# A nanobody against a Dabb family protein

The starting design was a nanobody seated on a largely helical face of its target, a Dabb family protein from Microbacteriaceae. Every structure and binding effect described here was computed, not measured.

Target: MTLRHVVAWKVAGDTEEERESLKEEFRDRLVALPSQIDVIRRFEVGLNDAGGADNFDVVLVSEFDDEDALHAYITHPVHQEVVAFVRANTVGRAGVDYTL

Starting nanobody, numbered sequentially along the chain: EVQLVESGGGLVQPGRSLTLSCAASGFSFSFYIMGWYRQAPGKQRELVAAIYRTSTYYADSVKGRFTISRDNAKNSIYLQMNSLRPEDTALYYCAAIDDDTEEPYWGQGTQVTVSS

Predicted starting complex, target first:
């Protein structure tokens, strides 16, 4: 079984420059996770650079072997540092988890 | 409002047992991953054990010695710690992690000291 975990976020920030800076820092924090969390099977990060202003800013497309692996990722202390960044710097989140 | 109150920490001799408790309020357990983390002085916080519905997780260093459980009627989780070792000495934190947003709520921690 493969579980796909997809999350999109809208970053905070009052100016375009602030929002672009947050998108880049968020990507950098996310891409550092696979080398530290061994349950991750697929981990792709995208930044909105081709869509309209109403689109969300960052997307994660990730895969895990099962729900237990996803929970190991969610509870991992290294991941929780990224969650703290998200809490401080985003204003919207949408998630979809589905099996393949 | 999510609230987590830990209890049961203390000073114990090596080889003895201790049970930690965490009373939770303000949420439904079915939407939260409940866990015990610990942090020793000068060390990074580590996940010790977690429970979500019927699934449990244990760090390798505690597997076979520690047991996480929950009592939905009391809105509580427990950590039974057997065969305690000096390296188990740490501040132990209860956590509730929202399954949907992944955001954590933390208790204030309870100290466990294993010393002869």
């Amino acid at each position: 079984m493969t579980l796909r975990h997809v999350v999109a976020w809208k970053v905070a920030g009052d100016t375009e420059e602030e929002r672009e800076s947050l998108k880049e820092e968020f990507r950098d924090r996310l891409v550092a996770l696979p080398s530290q969390i061994d349950v991750i099977r697929r981990f792709e990060v995208g930044l909105n650079d081709a869509g309209g202003a109403d689109n969300f800013d960052v997307v994660l497309v990730s895969e895990f072997d099962d729900e237990d692996a996803l929970h190991a990722y969610i509870t991992h202390p290294v991941h929780q540092e990224v969650v703290a960044f998200v809490r401080a710097n985003t204003v919207g989140r949408a998630g979809v988890d589905y099996t393949l | 409002e999510v609230q987590l109150v830990e209890s049961g920490g203390g000073l114990v001799q090596p080889g003895r047992s201790l049970t930690l408790s965490c009373a939770a309020s303000g949420f439904s357990f079915s939407f939260y991953i409940m866990g015990w983390y610990r942090q020793a002085p000068g060390k990074q916080r580590e996940l010790v054990a977690a429970i979500y519905r019927t699934s449990t997780y244990y760090a390798d260093s505690v597997k076979g010695r520690f047991t996480i459980s929950r009592d939905n009627a009391k809105n509580s989780i427990y950590l039974q710690m057997n065969s305690l070792r000096p390296e188990d000495t740490a501040l132990y934190y209860c956590a509730a992690i929202d399954d949907d947003t992944e955001e954590p709520y933390w208790g204030q921690g309870t100290q466990v000291t294993v010393s002869s």

The binder's Ile33, Tyr37, Leu47 and Ile97 gathered around target Thr75, while Tyr52 and Ser55 of CDR2 met His71 and Asp68 on the same target helix. CDR3 ran past target Gln80 and Arg87, with its Glu102 reaching the target's His5, His79 and Arg93.

## The helical face and the neighboring strands

The first variant, S55R, replaced the CDR2 serine that hydrogen-bonded to target Asp68. The prediction amounted to a setback. No reliable pose emerged, and although arginine might seem a natural partner for aspartate, it was perhaps too long for the gap.

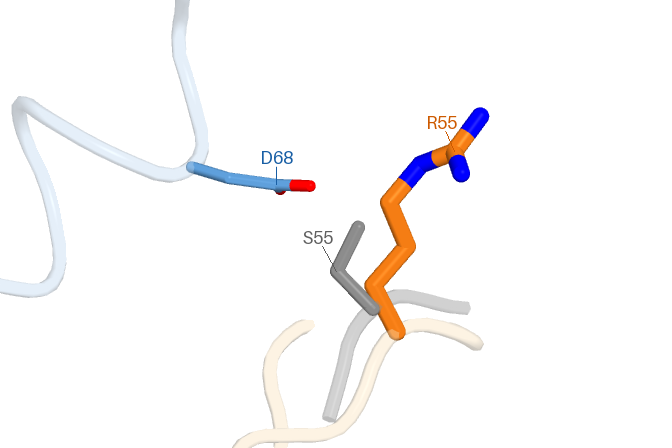
S55R is laid onto the earlier design's pose, with the old side chain in gray, the new one in orange and target Asp68 in blue. Dashes in these pictures mark polar contacts in a single prediction; the description keeps to bonds found in a majority of the models.

T101Q lengthened a CDR3 threonine that only grazed target Arg93. According to the structural model, it decreased binding. The binder could not be placed with confidence, and so faint an original contact does little to explain why.

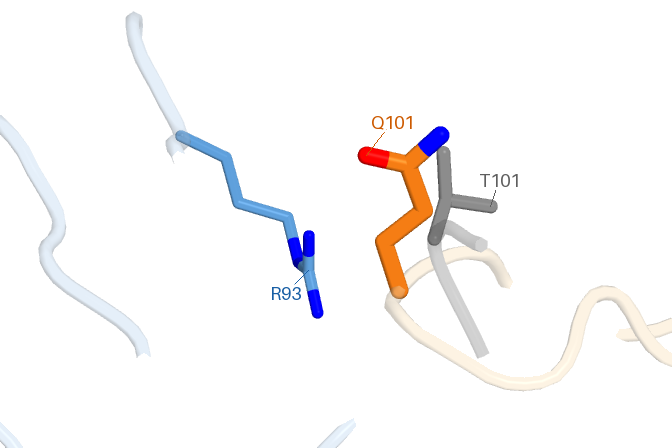
T101Q is shown beside target Arg93.

I33P put proline in CDR1, where isoleucine rested against target His71, Ile74 and Thr75. The model returned impaired binding, with an uncertain pose. Proline probably gave up much of that packing and may also have strained the backbone.

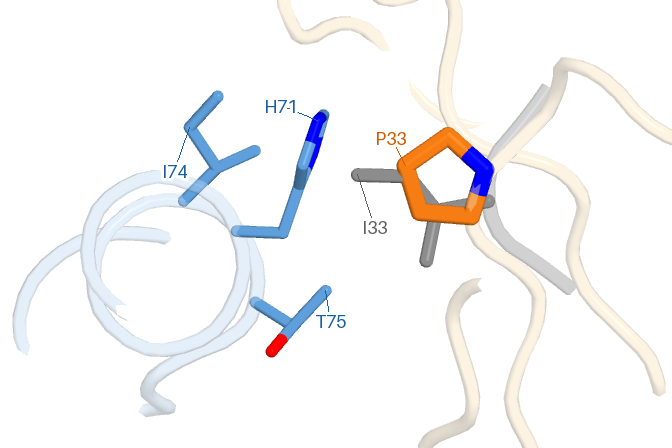
I33P is shown with target His71, Ile74 and Thr75.

T101W placed a large aromatic ring at the threonine that brushed target Arg93. Its computed effect was unfavorable, and no convincing complex formed. Since glutamine had also lost, this part of the loop may prefer a compact residue.

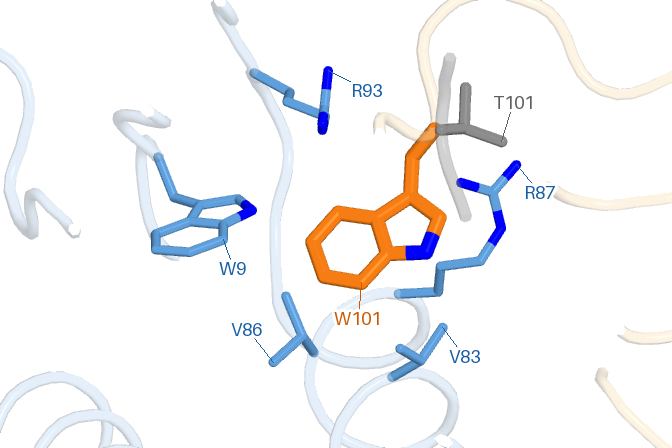
T101W appears among target Trp9, Val83, Val86, Arg87 and Arg93.

D99R reversed the charge of a CDR3 aspartate in marginal contact with target His71 and Ile74. It was predicted to outperform the starting design and became the incumbent. Arg99 hydrogen-bonded to His71, lay against Ile74 and formed a salt bridge with target Asp97. Its length and positive charge plausibly let it use an acidic partner that aspartate could not.

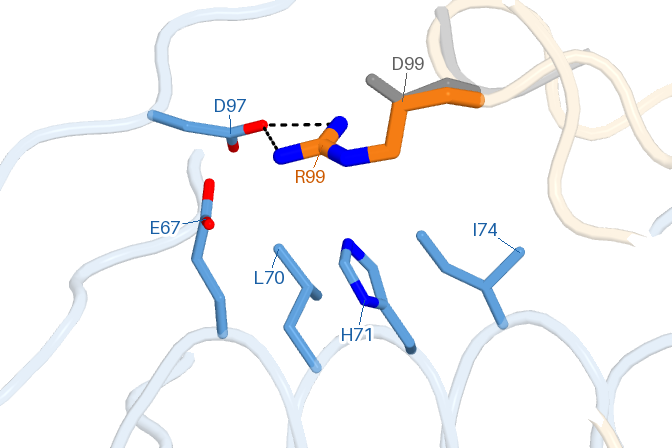
D99R is shown with target Glu67, Leu70, His71, Ile74 and Asp97.

## Around target Ile74 and Thr75

I97L exchanged the CDR3 isoleucine on target Thr75 for its isomer. The predicted result was a large setback, with no dependable pose. Because size and hydrophobicity hardly changed, shape probably mattered: isoleucine branches next to the backbone, and leucine one carbon farther out.

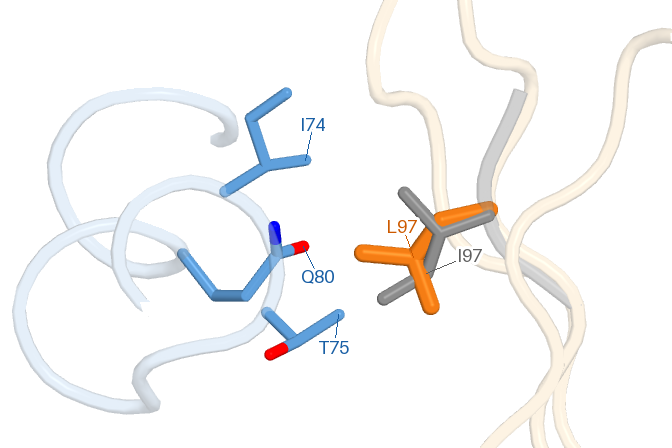
I97L is shown near target Ile74, Thr75 and Gln80.

E102Y replaced a glutamate that packed against target Ile74 and His79, hydrogen-bonded to His79, made a backbone hydrogen bond to Gln80 and paired with Arg93. In the model, binding decreased and the placement became doubtful. Tyrosine cannot supply the salt bridge, and its ring may have fitted this polar site poorly.

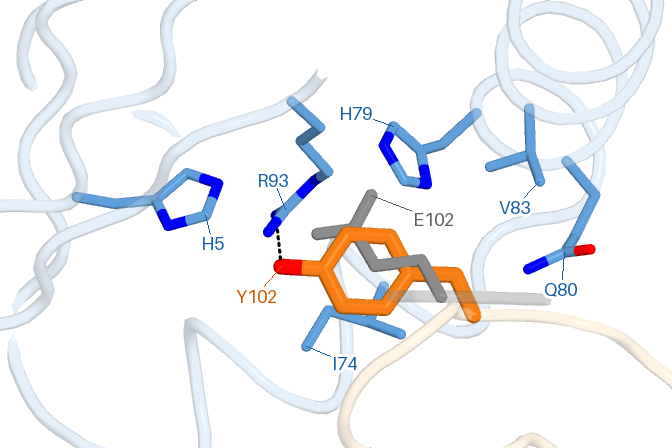
E102Y appears with target His5, Ile74, His79, Gln80, Val83 and Arg93.

Y57Q traded a CDR2 tyrosine lying on target Ala72 for a slimmer, flexible amide. Modelled binding improved greatly, and the swap joined D99R in the incumbent. Gln57 hydrogen-bonded to target Thr75, and giving that hydroxyl a partner is a likely source of the gain. Contacts also shifted at target Gln80, which engaged binder Tyr37 and Trp106 in place of Glu102 and Pro104.

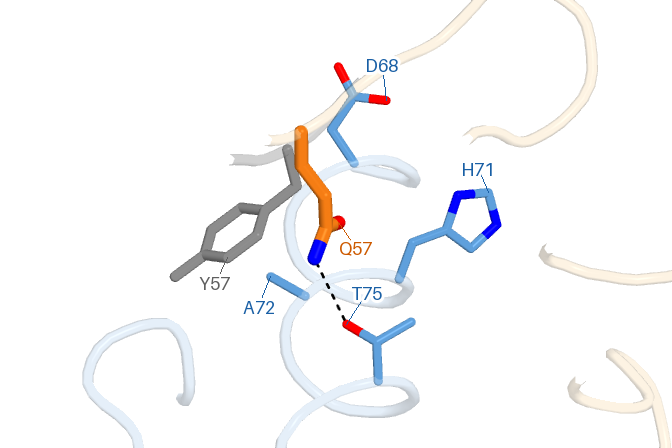
Y57Q is shown with target Asp68, His71, Ala72 and Thr75.

I33Y enlarged the CDR1 residue covering target His71, Ile74 and Thr75. The computed effect was strongly unfavorable. Tyrosine touched the same residues, but binder Leu47 moved from target Thr75 to Pro77, and binder Tyr37 lost target Gln80. The ring may have pushed the binder into a poorer seat, despite new contacts from its Ala50 and Ser55.

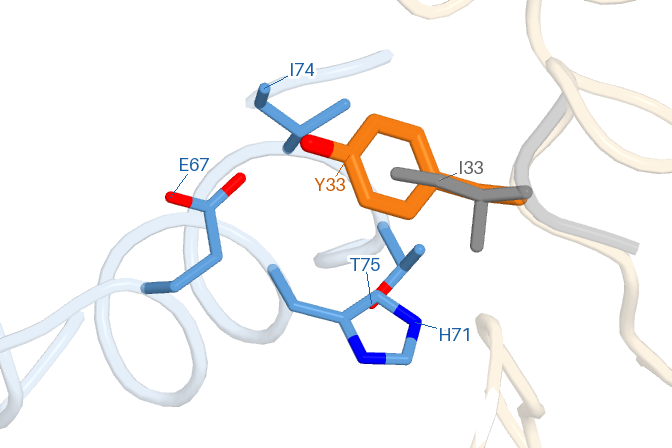
I33Y is shown against target Glu67, His71, Ile74 and Thr75.

I33K and Y52N together changed that same isoleucine and the CDR2 tyrosine leaning on target His71. The pair fell far below the incumbent in the prediction and yielded no trustworthy pose. Losing nonpolar cover over the helix is a reasonable explanation, though neither swap can be blamed individually.

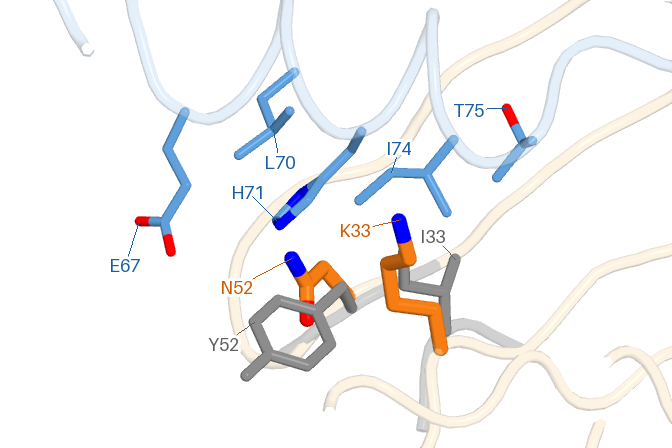
I33K and Y52N are laid onto the earlier design's pose, with target Glu67, Leu70, His71, Ile74 and Thr75.

## CDR3 along target Gln80, Arg87 and Arg93

D100Y altered a binder residue whose backbone hydrogen-bonded to target Arg93. The prediction was an essentially neutral change, and the swap was not kept. Tyr100 retained the bond, which probably explains the tolerance, since a backbone contact needs no particular side chain. Target Gln80 switched back from binder Tyr37 and Trp106 to Glu102 and Pro104.

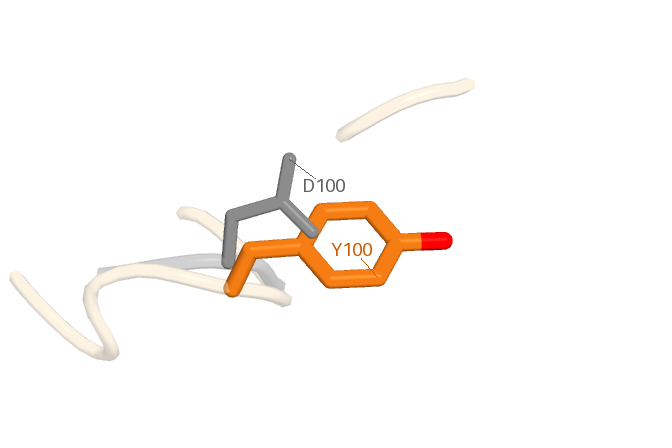
D100Y is shown with no target residue close enough to be drawn.

E103W replaced a glutamate that both lay along target Arg87 and formed a salt bridge with it. According to the model, binding was about the same, so Glu103 stayed. Tryptophan gave up the charge pair but still packed against Arg87, and binder Pro104 gained a backbone hydrogen bond to that arginine. These contacts may have made up for the salt bridge.

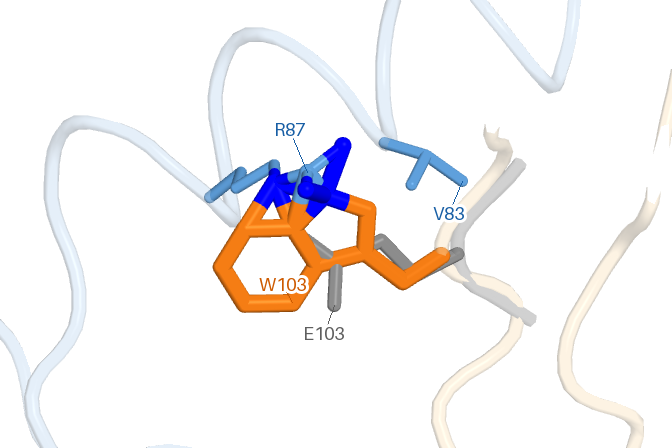
E103W is shown beside target Val83 and Arg87.

D100T and E102K changed both the aspartate with the backbone bond to target Arg93 and the glutamate held among target His5, Ile74, His79 and Arg93. The model gave severely impaired binding and no settled pose. Lysine beside Arg93 would be expected to be repelled, and position 100 had tolerated tyrosine, so E102K is the likelier cause, although it was not tested alone.

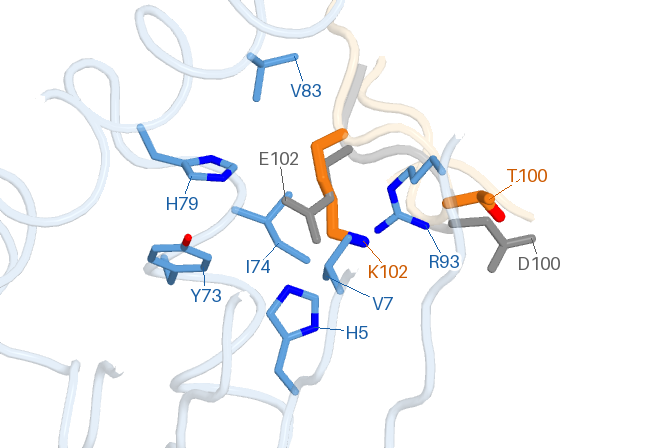
D100T and E102K appear with target residues including His5, Ile74, His79 and Arg93.

P104I replaced a proline that skimmed target Gln80, Val83 and Arg87. The effect on predicted binding was sharply unfavorable. Ile104 packed against Gln80, while binder Trp106 lost its contact there. A branched side chain may have crowded the loop, but this modest exchange does not account for the size of the loss.

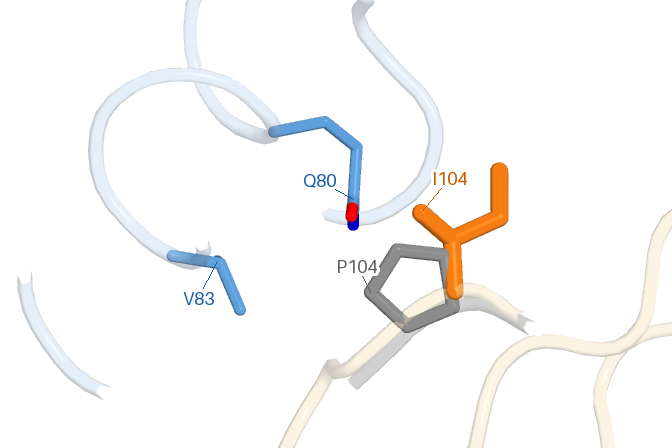
P104I is shown near target Gln80 and Val83.

I97P and E102G removed the isoleucine on target Thr75 and the glutamate reaching target His5, Ile74, His79 and Arg93. This variant was computed to trail the incumbent by a wide margin, and its pose was unresolved. Lost side-chain contacts and an altered CDR3 backbone could both have contributed, and the swaps cannot be separated.

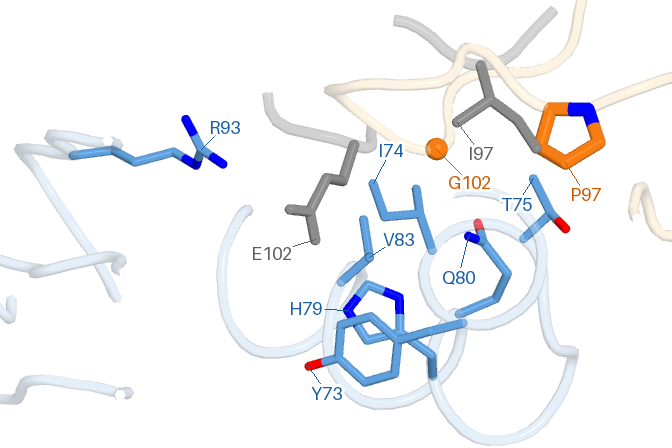
I97P and E102G appear with target residues including Ile74, Thr75, His79 and Arg93.

E103G stripped away the side chain that packed and paired with target Arg87. The prediction was a setback. Gly103 scarcely reached target Val83 or Arg87, while the changes elsewhere matched those seen with E103W. The comparison suggests that this position needs a side chain against Arg87 more than it needs a charge, although glycine's flexibility may also have cost something.

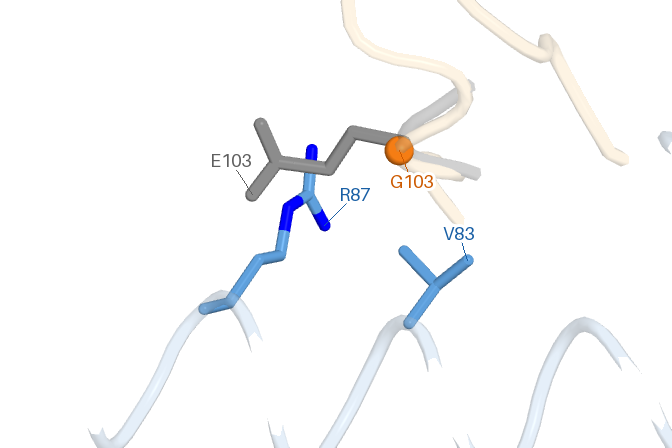
E103G is shown with target Val83 and Arg87.

D98N and P104A neutralized a binder aspartate with no persistent target contact and replaced the proline that lightly touched target Gln80, Val83 and Arg87. In the structural model binding increased, and both swaps entered the incumbent. Ala104 made a backbone hydrogen bond to Arg87, binder Glu102 regained its backbone bond to Gln80, and binder Arg99 added a salt bridge to target Glu67. In exchange, Arg99 left target Ile74 and binder Tyr37 left Gln80. CDR3 seems to have resettled, but either swap, or both, could be responsible.

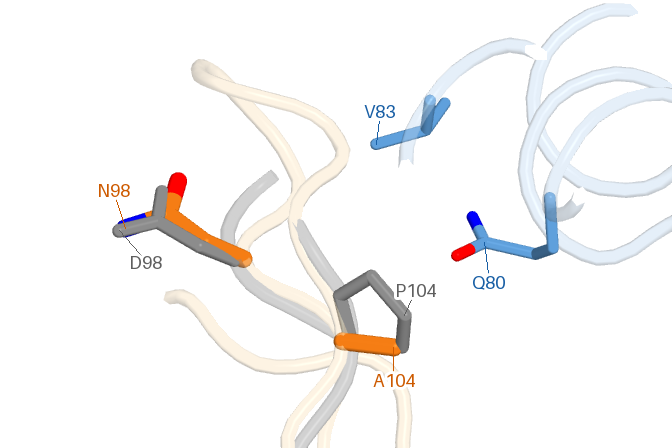
D98N and P104A are shown with target Gln80 and Val83.

## The flanks at target His71 and Gln80

Y52F and T56I removed the hydroxyl from the CDR2 ring on target His71 and changed a threonine with no lasting target contact. Modelled binding was essentially unaltered, and neither swap was carried forward. Phe52 still lay on His71, suggesting that the ring is what matters there. Binder Arg99 lost its bridge to target Glu67 without an evident net penalty.

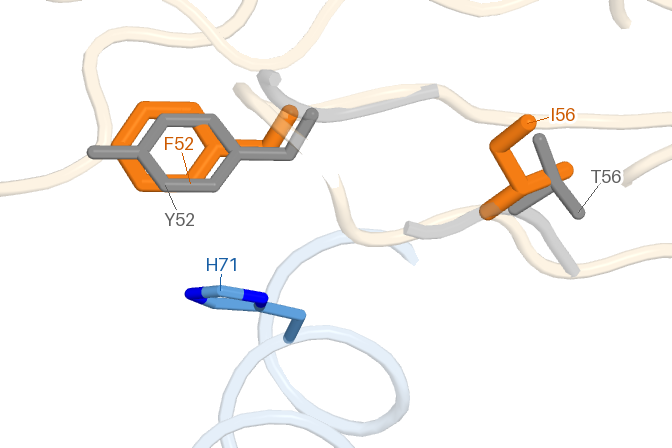
Y52F and T56I are shown with target His71.

A104Y put a bulky ring at the alanine whose backbone bonded to target Arg87. Its predicted effect was unfavorable. Tyr104 hydrogen-bonded to the backbone of target Ile74 and Thr75 and packed against target Gln80 and Val83. However, binder Tyr37 came off target Pro77, binder Ile97 came off Thr75, and binder Glu102 lost its backbone bond to Gln80. Like isoleucine before it, tyrosine appeared to make its contacts at its neighbors' expense.

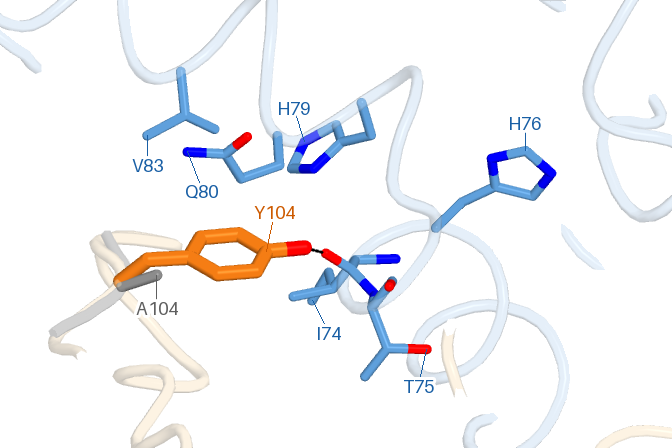
A104Y appears with target Ile74, Thr75, His76, His79, Gln80 and Val83.

## The whole interface

The best design carried Y57Q, D98N, D99R and P104A. It was predicted to bind far better than the start, and its interface was modelled with confidence.

Final nanobody: EVQLVESGGGLVQPGRSLTLSCAASGFSFSFYIMGWYRQAPGKQRELVAAIYRTSTQYADSVKGRFTISRDNAKNSIYLQMNSLRPEDTALYYCAAINRDTEEAYWGQGTQVTVSS

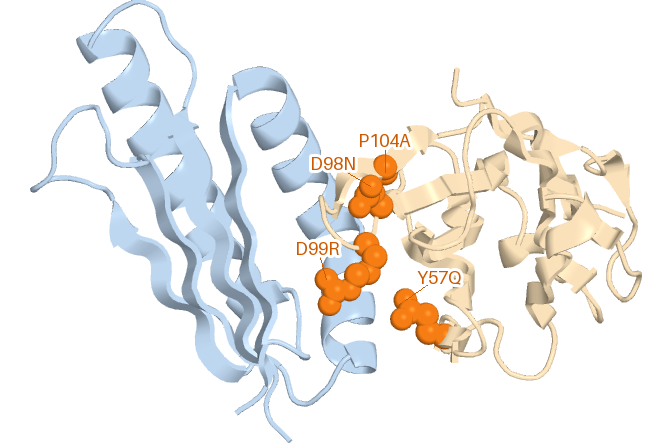
The final complex is shown with the target in pale blue, the binder in pale orange and the side chains that differ from the start as orange spheres.

On the target helix bearing His71 and Thr75, the predictions favor closely fitted packing with polar partners alongside. For the binder, that means isoleucine at 33 and 97, an aromatic ring at 52, serine at 55 for target Asp68, and glutamine at 57 for target Thr75, whose backbone is held by framework Tyr37.

In CDR3 they favor complementary charges, with Arg99 facing target Asp97 and Glu67, and Glu102 facing target Arg93, His5 and His79. Position 103 appears to want a side chain large enough to lie on target Arg87, and position 104 a small residue, with alanine supported only in company with Asn98. Position 100 works through its backbone and accepted tyrosine.

The predictions argue against added bulk at binder positions 33, 55, 101 and 104, against reshaping either isoleucine, and against giving up the glutamate at 102. They also caution against side chains that gain contacts of their own while dislodging the packing on target Thr75.